Biochemist: The target is the biotin carboxyl carrier protein subunit of acetyl-CoA carboxylase from Robertkochia marina: MPERYRARVNDKHEFSLSEDDLKGLDIVKTDDDTYHIIYNNQSVFLRVIKSDSSSGVYQMEMDGALFDITLEKPLDLFIKEMGFSVGKGALVDRVTAPMPGLLLDVYVEEGQEVEKDEPLLVLEAMKMENVILSPRKGVISGIMQEKGQTVDKGTELISFE

Our first reference is a 91-residue minibinder: GFSNPSELYRILAMIAVVILRHTRRRLLEEAESGDPDSEEVRRLIADATLYRELSRKIESGEPVRYRDVLEIAEENGLEDYFEELLEEEDQ

Modelled complex:
């Protein structure tokens, strides 16, 4: 499967590129930081001012103008498409406290399979009982707090497998 | 120069991809003789290794889940890099 990339030029112009899109590109390095490129019978001479392939950040100069390029690498795109997210609170891997409060009750156990919108626990905040519902179908891998504990906003309460 | 700015921008993007792929190839070919203390080298090799192993699993037709990626990272000693990659999402 061809590698896929997503690029942004000057934080504005976005392109989805694949490995196959490069086949018409003829590139010759003409100096330590300069390149001659031929594409679709057009010629480009440019200088690479900044190149950090690990972060996907580049700056190029042509005819006195600067261009900033950022790349998302194939692994970055794959992770986005899988919906991977860690430590974001409202994401599919865990449930965090939406507000400070007192944990009144926990309805689930580690290893329990739950459906989306199934009640997980009750948090008392602003003198009201707030039932926290499951954001997804899944299996509970961890329950990080106990009944009777006070939690701050963003405290991890429940994790999924 | 180009009369169509959008085509120029696309070419610049493609050049960035070529530079990344060339750098990655060079570093992978020189992995045993590369500078192990360079953060740029370490991160790019880690990225390439994880993607290569994931690509093999994708091409096999098997579903790829979060724990499959974590297992691959653990088997290659790349847990810290995988965690860093997930945290790079700014939010």
């Amino acid at each position: 499967m061809p590698e896929r990339y997503r690029a942004r030029v000057n934080d504005k112009h976005e392109f989805s590129l694949s490995e196959d899109d490069l086949k018409g590109l003829d590139i010759v390095k003409t100096d330590d930081d300069t390149y001659h490129i031929i594409y679709n019978n057009q010629s480009v001479f440019l200088r690479v001012i900044k190149s950090d392939s690990s972060s996907g950040v580049y700056q190029m100069e042509m005819d006195g103008a600067l261009f900033d390029i950022t790349l998302e690498k194939p692994l970055d795109l794959f992770i986005k498409e899988m919906g991977f997210s860690v430590g974001k609170g409202a994401l599919v891997d865990r449930v965090t406290a939406p507000m400070p409060g007192l944990l009144l009750d926990v309805y689930v156990e580690e290893g329990q399979e739950v459906e989306k919108d199934e009640p997980l626990l009750v948090l008392e905040a602003m003198k009201m009982e707030n039932v926290i519902l499951s954001p997804r179908k899944g299996v509970i891998s961890g329950i990080m707090q106990e009944k009777g504990q006070t939690v701050d906003k963003g405290t991890e309460l429940i994790s999924f497998e | 120069g180009f009369s169509n700015p959008s085509e120029l921008y696309r070419i610049l993007a493609m050049i960035a991809v070529v530079i990344l792929r060339h750098t990655r190839r060079r570093l992978l070919e020189e992995a045993e003789s590369g500078d192990p203390d360079s953060e740029e080298v370490r991160r790019l090799i880690a990225d390439a290794t994880l993607y290569r192993e994931l690509s093999r699993k994708i091409e096999s037709g098997e579903p790829v889940r979060y724990r499959d990626v974590l297992e691959i990272a653990e088997e290659n000693g790349l847990e810290d890099y995988f965690e860093e990659l997930l945290e790079e999402e700014d939010q």

How does it sit?

Structural biologist: All structures and outcomes here are computed, with nothing measured in a lab. Binder helix 1 lies across hydrophobic target strands, its arginines reaching nearby acidic residues. Helices 2 to 4 meet the target stretch around L75, F78 and F84.

Biochemist: In helix 1, L8 touches target M62 and F67, and A16 touches target Y58 and L71. What would you expect L8M+A16F to do to binding?

Structural biologist: Probably weaken it greatly. Both keep their partners and F16 adds target M60, but neighboring binder residues lose contacts. The ring may crowd the helix, though either change could be responsible.

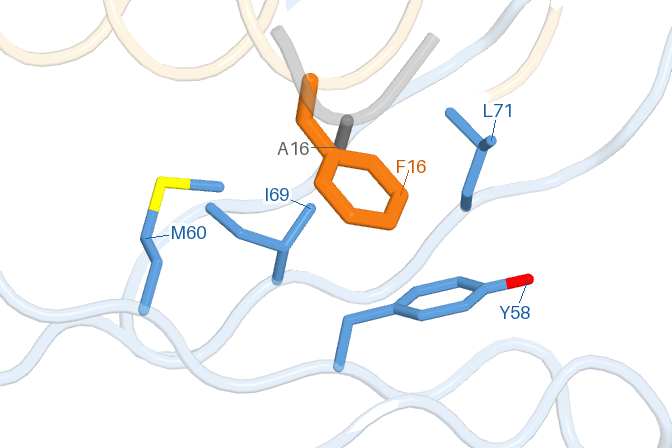
A16F beside target Y58, M60 and L71, with the old side chain gray, the new one orange and target residues blue. Only one of the repeated predictions is pictured each time, with dashes for its possible hydrogen bonds; the discussion ignores those that don't recur across predictions.

Biochemist: Binder V17 rests on target Y5, L22 and L71, while E89 in helix 4 grazes target K80. Does V17M+E89L leave affinity intact?

Structural biologist: Yes, predicted affinity holds, and the reference stays. M17 adds target L17 and S18, and L89 reaches target I79. Binder R21 loses target E3 and Y5, perhaps offsetting those gains.

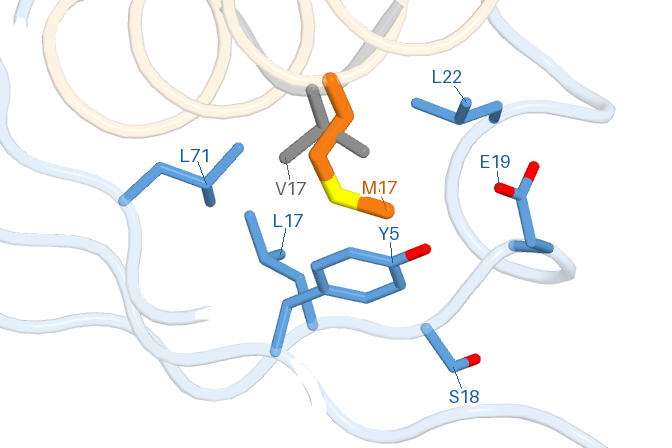
V17M among target Y5, L17, S18, L22 and L71.

Biochemist: Binder M14 lies against target L17, L22 and Y39. How does M14R+E89R look?

Structural biologist: Promising: modelled binding improves, making this mutant the reference. R14 hydrogen-bonds to the target backbone at D21 and K23, and R89 touches target I79. Arginine's reach and hydrogen-bond donors plausibly suit that backbone, but neither change is isolated.

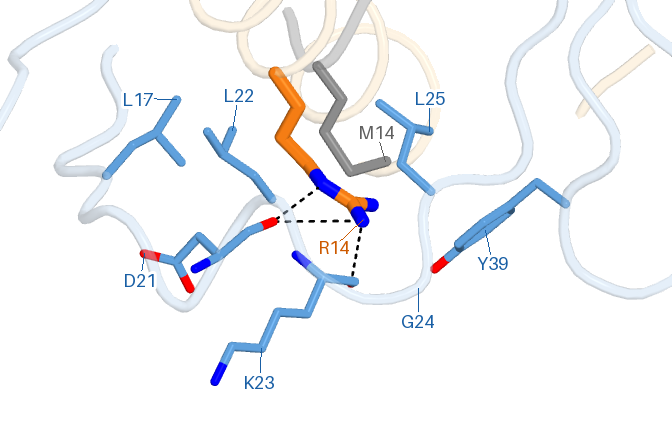
M14R near target L17, D21, K23 and L25.

Biochemist: R43 in helix 2 only brushes target S54. Is R43Y+R89K, which also replaces the arginine on target I79, predicted to bind more strongly?

Structural biologist: No, it appears weaker. Y43 has no lasting contact, while K89 keeps target I79 and gains a salt bridge to D76. The contacts don't readily explain the decline.

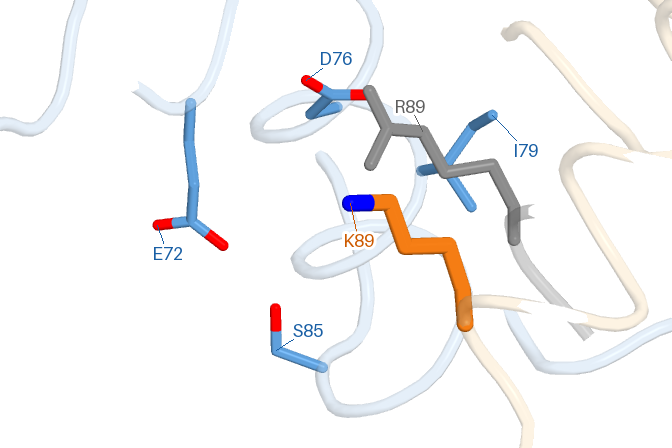
R89K beside target D76 and I79.

Biochemist: Binder R14 holds the target backbone, and L86 in helix 4 skims target I79. What should R14S+L86D do?

Structural biologist: Probably weaken binding sharply. S14 hardly reaches the target, and D86 makes no stable contact. Losing the backbone hydrogen bonds is a likely cause, although aspartate near a hydrophobic patch may also cost.

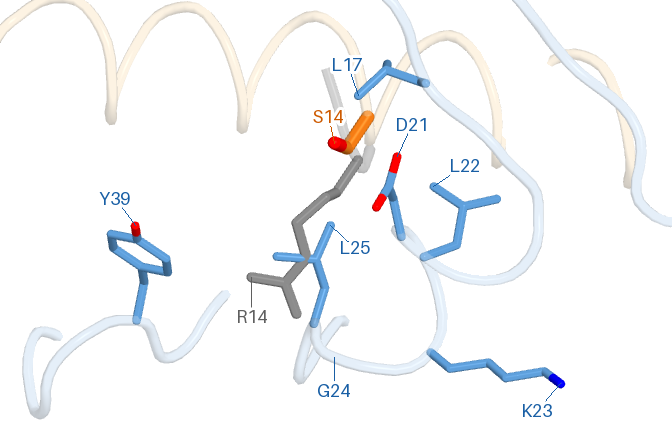
R14S near target D21, K23 and L25.

Biochemist: Binder Y9 nestles against target V9, H13, F15 and F67. Binder D47 touches target K73 and L75, near acidic D76. Does affinity survive Y9D+D47Q?

Structural biologist: No, predicted affinity drops steeply. D9 loses target H13 and F67, and Q47 disengages. I suspect a small charged group cannot replace a ring in that aromatic patch.

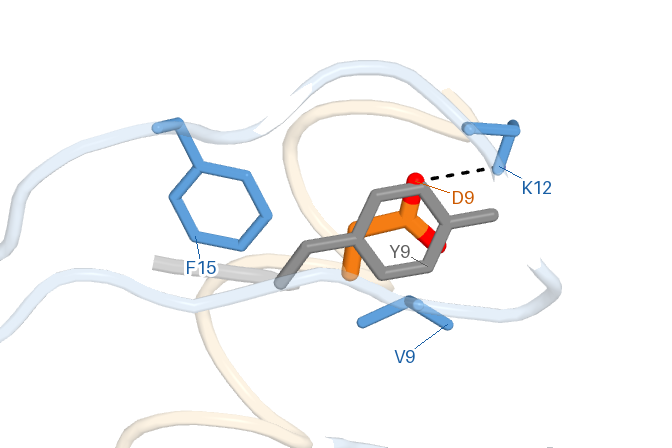
Y9D near target V9 and F15, with the old binder laid onto the new pose.

Biochemist: Y66 in helix 3 has no persistent partner in the reference, and L86 still skims target I79. How does Y66I+L86M look?

Structural biologist: Unremarkable, with computed binding about unchanged, so neither is kept. I66 meets target M82 and L91, and M86 meets target I79 and L91. Extra packing here apparently adds little.

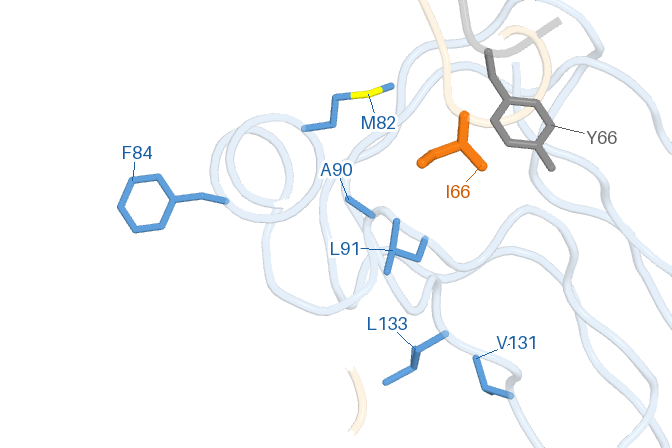
Y66I near target M82, F84 and L91.

Biochemist: Binder R21 forms salt bridges with target E3 and E19 and a hydrogen bond with Y5. E40 in helix 2 hydrogen-bonds to the target's S53 backbone. Is R21K+E40T predicted to bind more strongly?

Structural biologist: No, it appears to bind more weakly. K21 keeps the salt bridges but loses target Y5, and T40 loses the backbone bond. Either loss could matter.

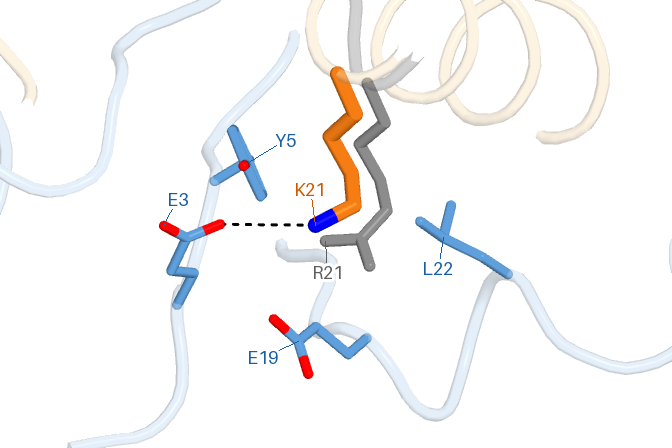
R21K among target E3, Y5, E19 and L22.

Biochemist: I11 in helix 1 touches target Y39, while E88 in helix 4 has no regular partner. What do you expect from I11F+E88R?

Structural biologist: Probably stronger binding, and this mutant becomes the reference. F11 spans target L25, I37, Y39 and V44, and R88 pairs with target D76 despite nearby K73. Filling the hydrophobic patch, adding the salt bridge, or both may help.

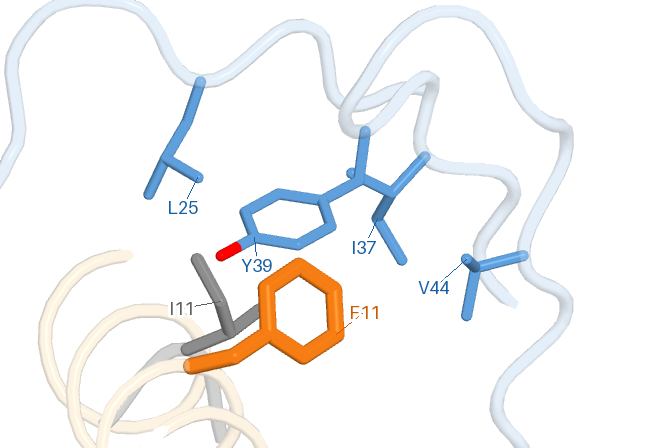
I11F among target L25, I37, Y39 and V44.

Biochemist: Binder A16 faces target Y58, I69 and L71, and binder I19 touches target Y35. Does A16K+I19R leave affinity intact?

Structural biologist: No, modelled affinity drops. K16 keeps those partners and R19 hydrogen-bonds to target Y35, but binder R21 loses its bridge to target E19. Placing charges in largely hydrophobic surroundings may be costly.

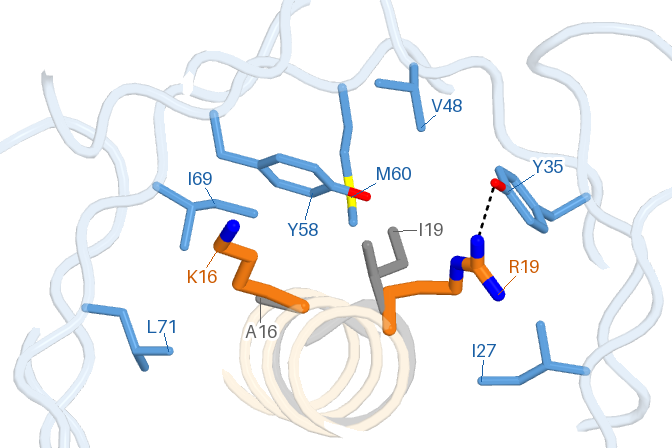
A16K+I19R near target I27, Y35, Y58, I69 and L71.

Biochemist: Binder V18 contacts target L22 and I27, and R21 still holds target E3, Y5 and E19. How does V18A+R21K look?

Structural biologist: Much the same in predicted binding, so the reference stands. A18 scarcely makes contact, while K21 keeps the salt bridges and leans on target Y5. Lysine seems tolerable here, which casts some suspicion on E40T earlier, though the backgrounds differ.

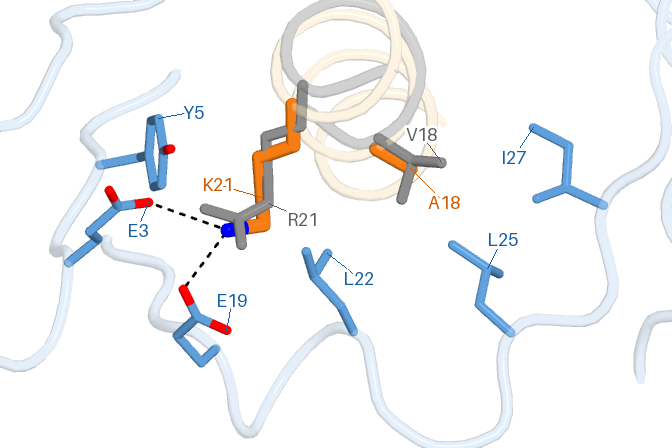
V18A+R21K near target E3, Y5, E19, L22 and I27.

Biochemist: Binder Y9 sits in its aromatic patch, and E40 bonds to target S53 close to acidic D52. Is Y9F+E40K predicted to bind more strongly?

Structural biologist: No, it looks weaker, although F9 keeps the same partners and K40 forms a salt bridge with target D52. As with E40T, the backbone bond disappears, which may matter more than charge pairing. The missing tyrosine hydroxyl could also contribute.

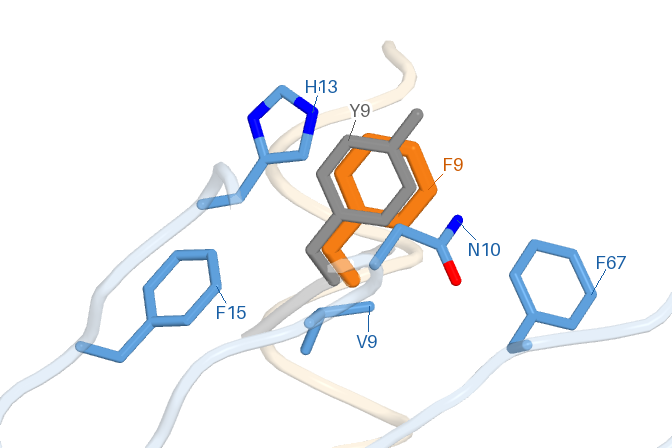
Y9F among target V9, H13, F15 and F67.

Biochemist: What would R14W+R21S do, replacing the arginines that hold the target backbone and target E3 and E19?

Structural biologist: Probably weaken binding. W14 lies on target L22 and L25 without the backbone bonds, and S21 makes no salt bridges. Hydrophobic bulk seemingly cannot make up for those polar links.

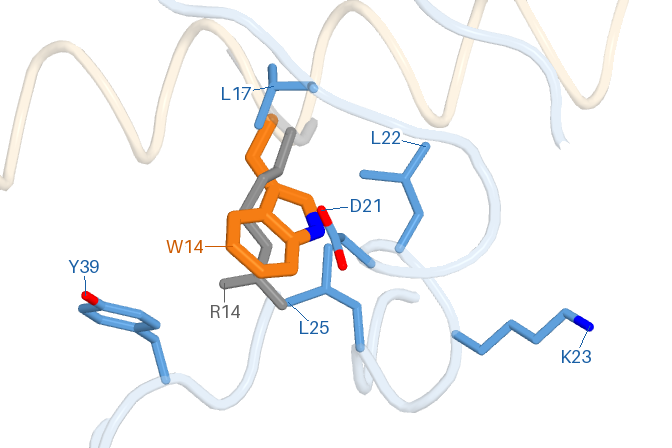
R14W near target D21, L22, K23 and L25.

Biochemist: Binder F11 covers the patch around target I37, and R21 pairs with target glutamates. Does F11R+R21D preserve affinity?

Structural biologist: No, predicted affinity falls a long way. R11 loses target V44, and D21 loses steady contact altogether. The target glutamates probably repel aspartate, and arginine may suit the hydrophobic patch poorly.

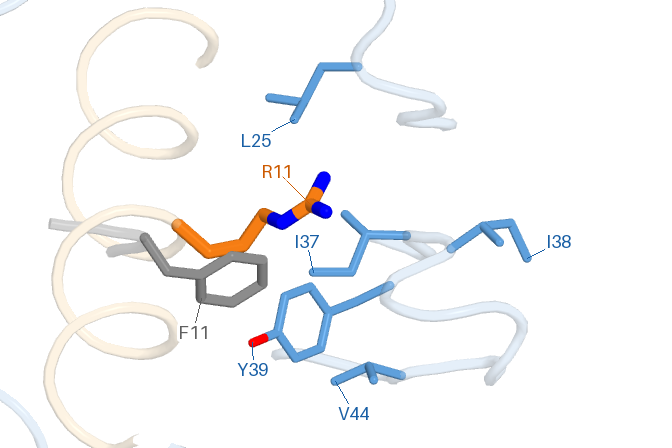
F11R among target L25, I37, Y39 and V44.

Biochemist: Binder V17 still rests on target Y5, L22 and L71, and T23 touches target S53. How does V17I+T23R look?

Structural biologist: Comparable in modelled binding, so neither is kept. I17 adds target L17, and R23 stays on target S53. As with methionine, position 17 seems to accept a larger hydrophobic residue without clear benefit.

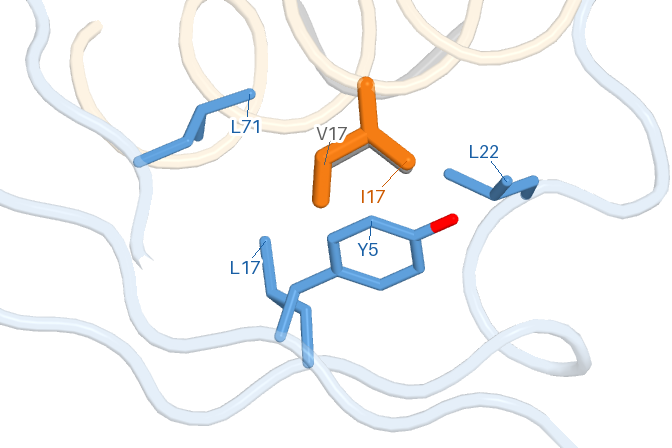
V17I among target Y5, L17, L22 and L71.

Biochemist: Which design comes out best overall?

Structural biologist: The one carrying I11F+M14R+E88R+E89R, predicted to bind better than the start and with a confidently modelled interface: GFSNPSELYRFLARIAVVILRHTRRRLLEEAESGDPDSEEVRRLIADATLYRELSRKIESGEPVRYRDVLEIAEENGLEDYFEELLERRDQ

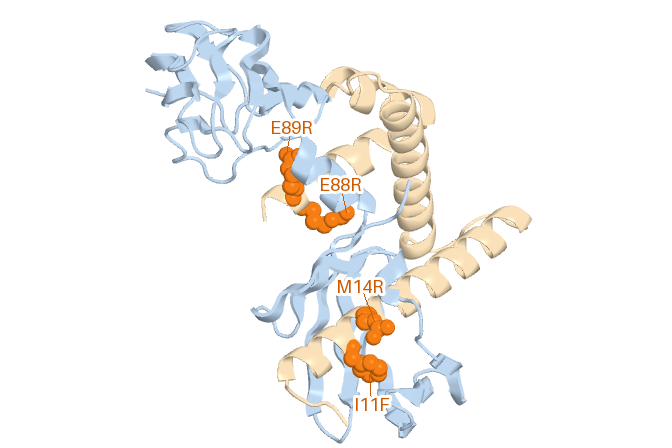
The final complex, with the target pale blue, the binder pale orange and the side chains of I11F+M14R+E88R+E89R as orange spheres.

Biochemist: So what does this target want from a binder?

Structural biologist: The predictions favor a helix 1 with aromatic rings at 9 and 11, arginine at 14 to reach the target backbone, a hydrophobic residue at 17, and a long positive side chain at 21 for target E3 and E19. They also favor keeping binder A16 and E40, with arginines at 88 and 89 beside target D76 and I79. They argue against bulk at 16, charges on the hydrophobic strands, and short replacements at 9, 14 or 21. Because the changes come in pairs, each position's share remains an inference.